Mutating a minibinder against the Holliday junction resolvase RuvC

The target is the Holliday junction resolvase RuvC from a viral metagenome.

Target sequence: MLIIGVDPGPEYSAWLRWSYPEEEILDMEICKSEDLVLRIIQYPFDVLSVEHFACMGQMVSRSVFDTCYWIGELRSWAKAWSTKWFPIFRKDIKMYFCEDNRVKDKNIRRALIDRFGEPGTKKAKGKLYGVKKDLWSALAIAVYTADMLNS

Starting binder sequence: SIKEEMKEILNVLFDLINEKPKLKERFGDYEKKLKEELENGDPKLEKSLKDIIKELEEFKKKVKDKKFKAFIQGLISMFEEIIELLKILKNQ

Predicted structure:
């Protein structure tokens, strides 16, 4: 099972292609959100999981609005490809990895490292080598999705 | 549109529910009801969504397996998102 986890943003998005049951990162990138679909369709995948939040409240920032636009674009493309699409909620990721929905990104990153090992270096690469910045969120989304779908 | 997004999330929800025998047996009958209420703009939809959320919360309390419990919580979060979209739609 090949999963692309996406942490969408208003200008830049992080995506990561995860292999289950092998539990390996196959590809990952931070790219302009406007280019996201074109980047991910170059790779085979079975499932697209996207971090979603309730962005349709009464008052939203320009940043939130733009992010919701990119989420909507992804959903439309997934429908056109007949690709399985799953909205992922950050509170559920926090509860799954840390049993607390108020934890910070560093706590989720620690949980991933505890499970898969230290990223390592170019000379001594771990499974998570190269993960940086918002790619940690994309990894969490992909791992969470794999675990849920195979529960 | 908001209505189309709600329909797509419902499709995802029942695809997931129907893949798990214990959930299909318990919750599968909601599929036709919720999809029809959404399609027809039935005012009962919000209550029906709250009812399935409440039943999923009770079912989740009985689950011991961490991954399966998180799966159920993911379903609950998707139903909650549909309720939020419905509130926005009603305000238009």
């Amino acid at each position: 099972m090949l999963i692309i986890g996406v942490d969408p943003g208003p200008e830049y998005s992080a995506w990561l292609r995860w292999s289950y049951p092998e539990e390996e990162i196959l590809d990952m990138e931070i790219c302009k959100s406007e280019d996201l679909v074109l980047r991910i369709i170059q790779y085979p995948f079975d499932v697209l999981s996207v971090e979603h939040f309730a962005c349709m409240g009464q008052m939203v920032s320009r940043s939130v609005f733009d992010t919701c636009y990119w989420i909507g674009e992804l959903r439309s493309w997934a429908k056109a490809w007949s690709t399985k699409w799953f909205p992922i909620f950050r509170k559920d990721i926090k509860m799954y990895f840390c049993e607390d929905n108020r934890v910070k990104d560093k706590n989720i990153r620690r949980a991933l490292i505890d499970r898969f090992g230290e990223p390592g270096t170019k000379k001594a690469k771990g499974k998570l080598y190269g993960v940086k910045k918002d790619l940690w969120s994309a990894l969490a989304i992909a791992v969470y999705t794999a675990d849920m779908l195979n529960s | 549109s908001i209505k189309e997004e709600m329909k797509e999330i419902l499709n995802v929800l029942f695809d997931l529910i129907n893949e798990k025998p214990k959930l299909k047996e318990r919750f599968g009958d909601y599929e036709k009801k919720l999809k029809e209420e959404l399609e027809n703009g039935d005012p009962k939809l919000e209550k029906s969504l709250k009812d399935i959320i409440k039943e999923l919360e009770e079912f989740k309390k009985k689950v011991k397996d961490k991954k399966f419990k998180a799966f159920i919580q993911g379903l609950i979060s998707m139903f909650e998102e549909i309720i939020e979209l419905l509130k926005i739609l009603k305000n238009q």

All structures and effects on binding described here are computed predictions, presumably reasonable but not measured.

For the E5L+F71P+G74Q+M78Y mutant, predicted affinity declines sharply from that of the starting binder, which remains the parent sequence. Q74 gains hydrogen bonds to target D92 and Y144, and Y78 to the backbone of target P87. However, L5 gives up a salt bridge to target R75 and a hydrogen bond to target H52. That loss, or strain from a proline within binder helix 4, may outweigh the gains.

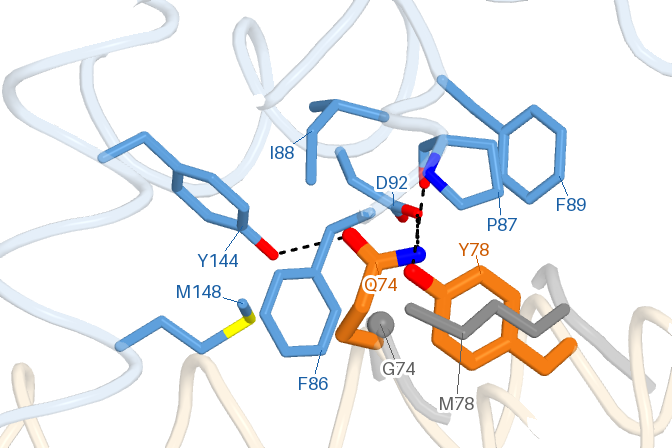
G74Q and M78Y near target P87, F89, D92 and Y144, with old side chains gray, new ones orange and target residues blue. Only one of the repeated predictions is pictured each time, with dashes for its possible hydrogen bonds; the text counts only contacts that most of the models share.

The predicted affinity of V12I+L16M+K67M+I88V, set against the parent sequence, comes out behind. I12 and M67 preserve the old packing, and M16 additionally reaches target M148. The shorter V88 nearly loses contact with target M56, a possible cost that cannot be separated from the other mutations.

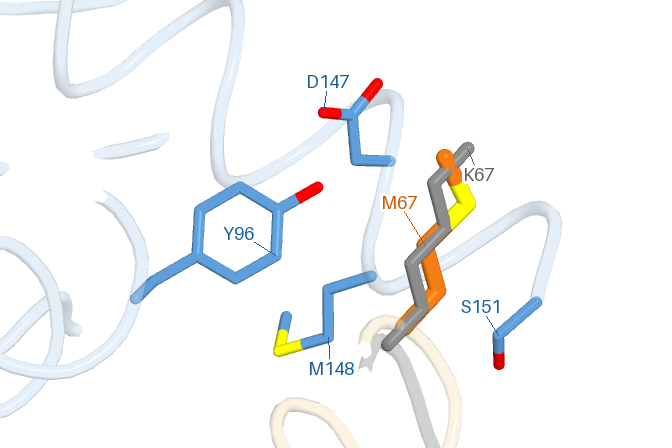
K67M beside target Y96, D147 and S151.

I2F+L16N+M78R+I88N seems to diminish predicted affinity. N16 adds a hydrogen bond to target K84, but N88 only grazes target M56, and binder E5 loses its salt bridge to target R75. Polar groups now replace the hydrophobic side chains that lay against target F86, P87 and M56, and probably suit those surfaces less well.

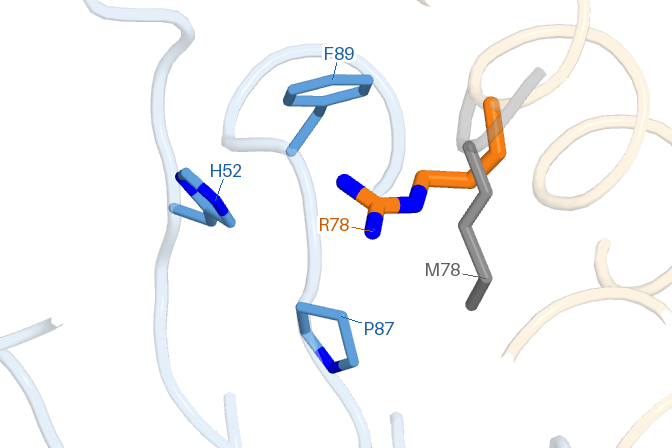
M78R beside target H52, P87 and F89.

The V12F+K20E substitutions greatly reduce predicted affinity for the target, and the binder can no longer be placed reliably. In the parent sequence, V12 rests against target W85 and F86, while K20 hydrogen bonds to target S151. Phenylalanine may be too bulky, and glutamate cannot donate hydrogen bonds as lysine does, but there is no dependable structure to support either idea.

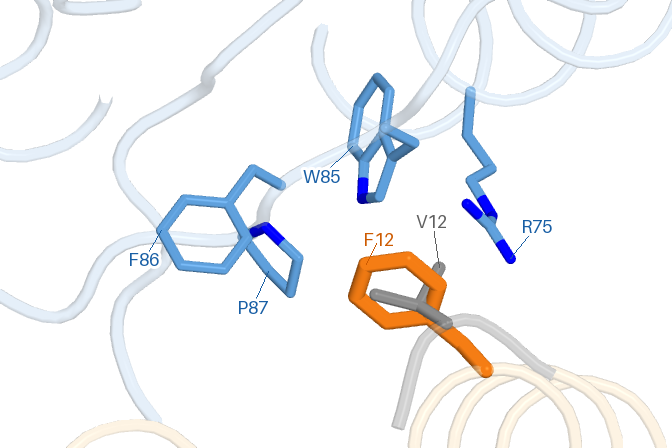
V12F beside target W85, F86 and P87.

Mutant F71R+E81Y has higher predicted affinity than the parent sequence. F71 only packed against target M148; R71 keeps that contact and hydrogen bonds to target S151 and the backbone of target M148 and L149. Arginine suits such a helix end, where backbone carbonyls are often free. Y81 lays a ring against target H52 and F89, where glutamate lay before, and also touches target A54. Either mutation may be responsible, and both enter the parent sequence.

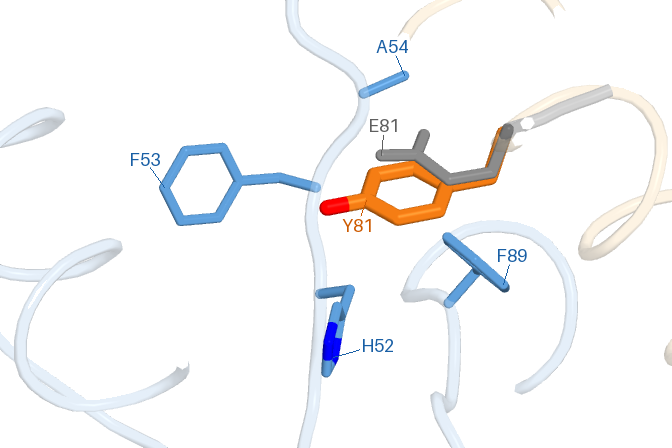
E81Y beside target H52, A54 and F89.

For the E8D+I9F+L13A+G74S mutant, predicted affinity improves. D8 retains the salt bridges to target R75 and K79. Where I9 touched only target W85, the broader F9 spans target H52, W85 and P87. S74 supplies a hydrogen bond to target Y144, which glycine hardly reached, while binder position 13 makes no lasting contact before or after. Fuller packing and the new bond plausibly share the credit, and all four mutations are carried forward.

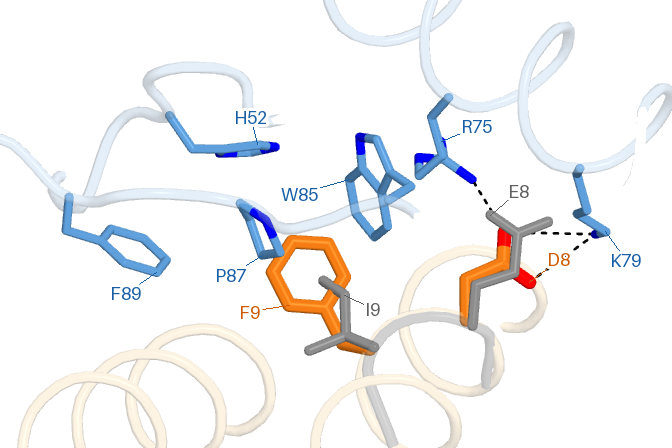
E8D and I9F near target H52, R75, K79, W85 and P87.

The computed affinity of F9Y+Q73K+S77Y+Y81Q, set against this new parent sequence, comes out far behind, and no reliable bound structure emerges. The mutations replace Q73 and S77, which hydrogen bonded to target D92, and remove the ring that lay on target H52 and F89. Crowding by Y77 is also conceivable, but the cause remains uncertain.

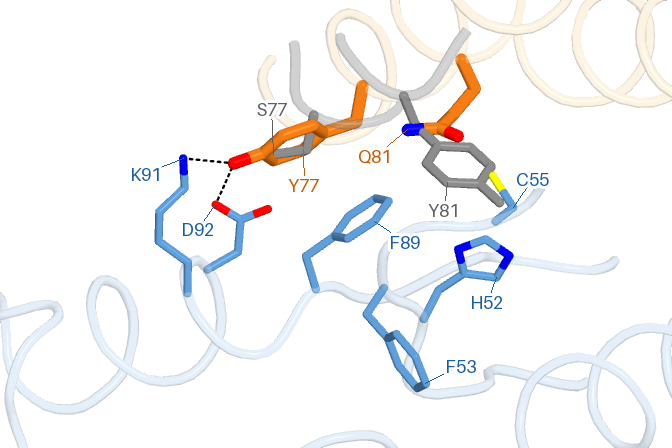
S77Y and Y81Q near target H52, F89, K91 and D92.

L16W+E84L appears to diminish modelled affinity. W16 stays on target F86 and adds target M148, while L84 touches target A54 in place of M56. Elsewhere, packing is lost between binder F68 and target S151, and between binder Q73 and target D92, suggesting that the new side chains disturb the fit of helix 4.

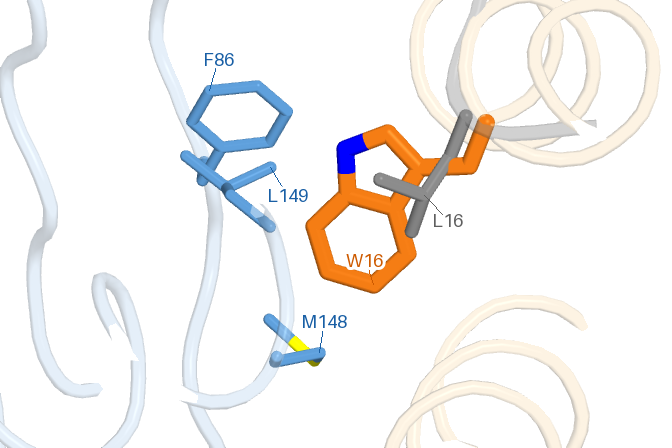
L16W beside target F86, M148 and L149.

The E4W+K67N+Q73K+E84Y substitutions are predicted to reduce affinity. In the parent sequence, E4 and K67 form salt bridges with target K79 and D147, respectively, and Q73 hydrogen bonds to target D92. All these bonds disappear. A hydrogen bond from N67 to target Y96 and added packing of Y84 against target C55 apparently do not compensate.

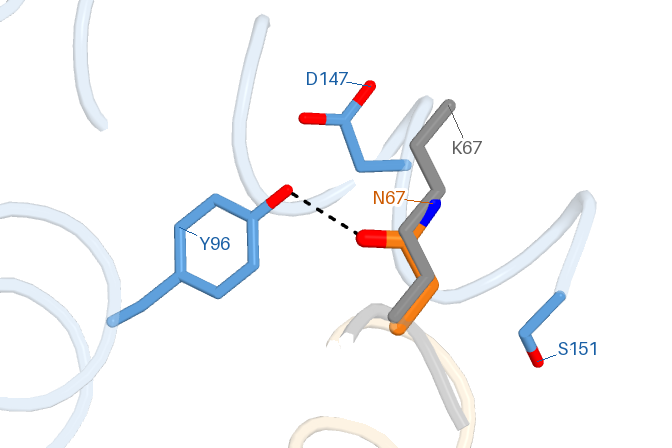
K67N beside target Y96, D147 and S151.

Mutant D8Q+S77N has much lower predicted affinity than the parent sequence. Neutral Q8 hydrogen bonds to target R75 but forfeits the salt bridges to target R75 and K79. N77 keeps the serine's partners and adds target K91, yet binder Q73 loses its hold on target D92. Both the missing charge and this rearrangement could contribute.

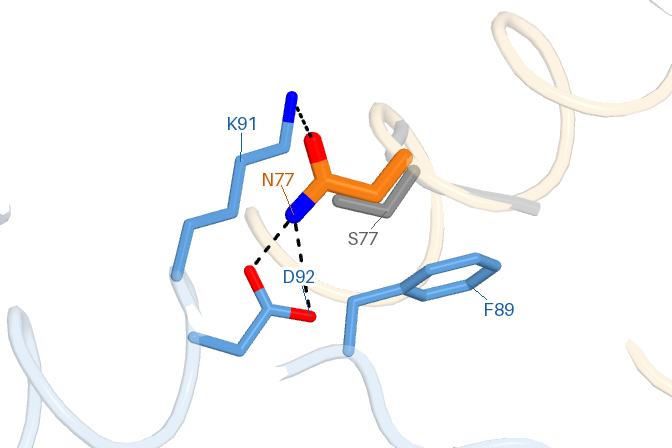
S77N beside target F89, K91 and D92.

For the E5N+V12I+L16H+E84Q mutant, expected affinity declines. N5 lets go of target R75, and I12 shifts from target W85 and F86 to P87. Binder F9 also leaves target W85, and binder S74 loses its bond to target Y144. Although H16 and Q84 retain the old packing partners, helix 1 seems less well seated.

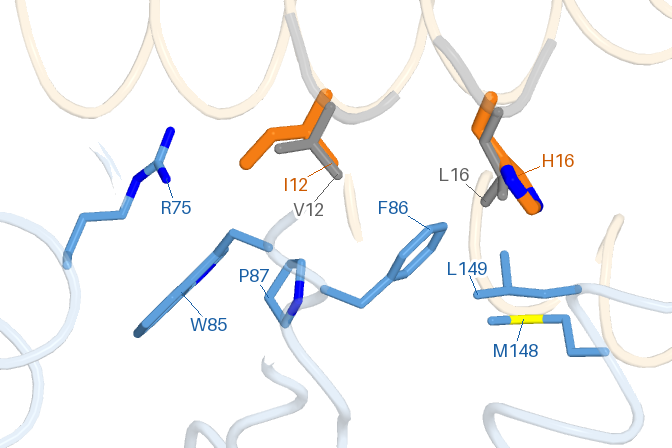
V12I and L16H near target W85, F86, P87 and M148.

The predicted affinity of E5R+F9Y+D65R+R71T comes out behind that of the parent sequence. Y9 adds a hydrogen bond to target H52, and R65 stays at the margin of the interface. The shorter T71 loses the bond to the backbone of target L149, and R5 loses contact with target R75, perhaps through repulsion between like charges.

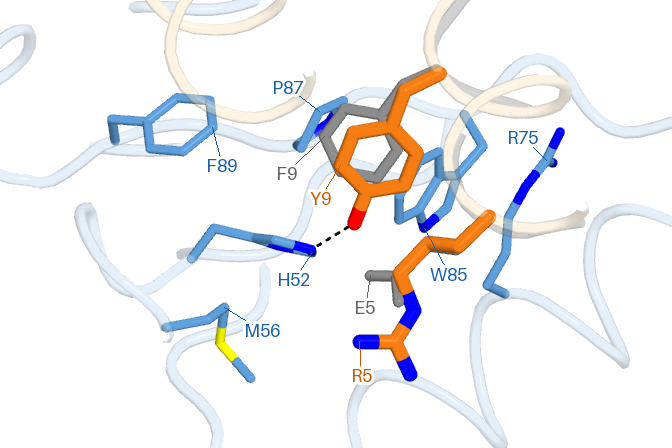
F9Y and E5R near target H52, R75, W85 and P87.

F9I+A70Y seems to leave predicted affinity about the same, and the parent sequence is kept. I9 retains target W85 but gives up target H52 and P87, whereas Y70 adds packing against target M95 and a hydrogen bond to its backbone. A loss at one site may offset a gain at the other, or neither may matter much.

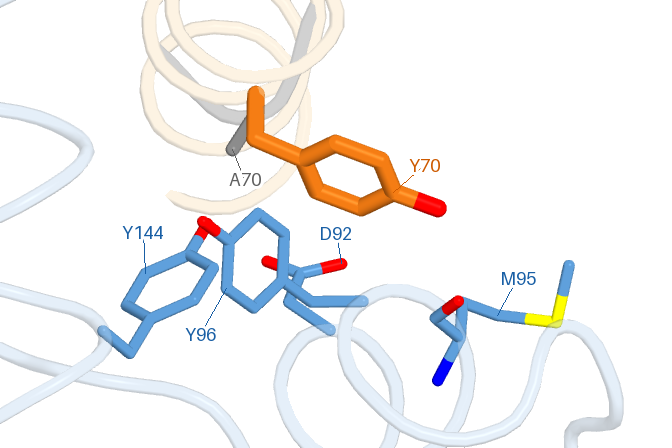
A70Y beside target M95, Y96 and Y144.

The D8H+V12P+L16I+D65Y substitutions reduce computed affinity for the target. Like glutamine before it, H8 hydrogen bonds to target R75 without replacing the aspartate's salt bridges. P12 and I16 both widen their contacts, but proline may distort helix 1, where binder E5 and F9 lose target R75 and W85, respectively.

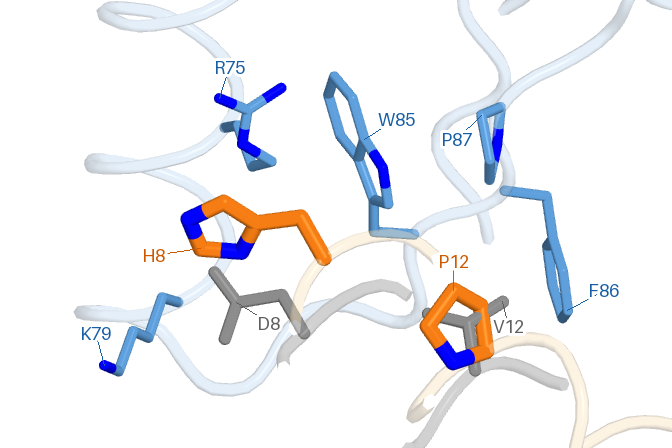
D8H and V12P near target R75, K79, W85 and F86.

Mutant S77M+M78F has lower predicted affinity than the parent sequence. F78 extends its packing from target P87 to F89. M77 touches target D92 but lacks the hydroxyl that bonded to it, and binder E80 loses its salt bridge to target K91. Covering a carboxylate without offering a polar partner is a plausible penalty.

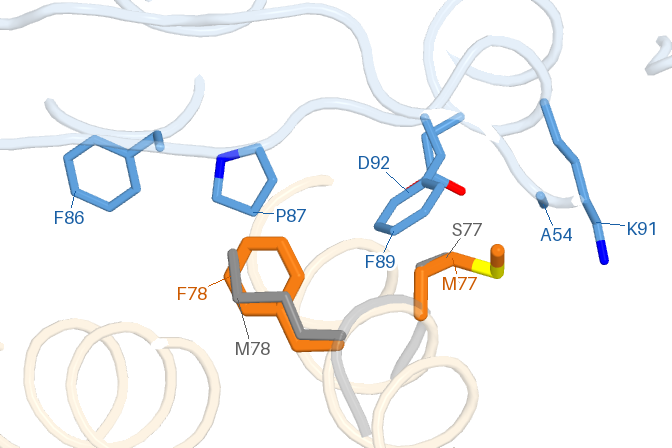
S77M and M78F near target P87, F89, K91 and D92.

The best design overall carries E8D+I9F+L13A+F71R+G74S+E81Y. Its interface is modelled with confidence, and it is predicted to bind far better than the starting binder.

Final binder sequence: SIKEEMKDFLNVAFDLINEKPKLKERFGDYEKKLKEELENGDPKLEKSLKDIIKELEEFKKKVKDKKFKARIQSLISMFEYIIELLKILKNQ

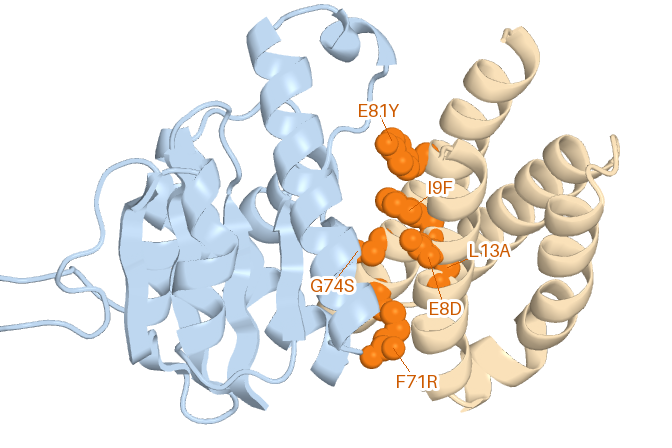
The final complex, with the target pale blue, the binder pale orange and side chains that differ from the start as orange spheres.

The predictions favor a binder that covers the target's W85, F86, P87 and F89 with hydrophobic side chains and matches the polar groups around them. Because the mutations came in groups, each preference is an inference. On binder helix 1, the favored pattern is acidic residues at 4, 5 and especially 8, facing target R75 and K79; phenylalanine at 9, across target H52, W85 and P87; and valine at 12 and leucine at 16, against target F86.

On binder helix 4, the predictions favor lysine at 67 for target D147, arginine at 71 for the backbone of target M148 and L149, and serine at 74 for target Y144. Binder Q73 and S77 supply hydrogen bonds to target D92, and binder E80 pairs with target K91. Methionine at 78, tyrosine at 81 and isoleucine at 88 cover target P87, F89 and M56, respectively, while position 70 appears to tolerate either alanine or tyrosine.

The predictions argue against prolines within these helices, loss of the negative charge at binder position 8, and larger side chains at binder positions 12 and 77. They also give little reason to pursue extra contacts at the expense of existing salt bridges and hydrogen bonds.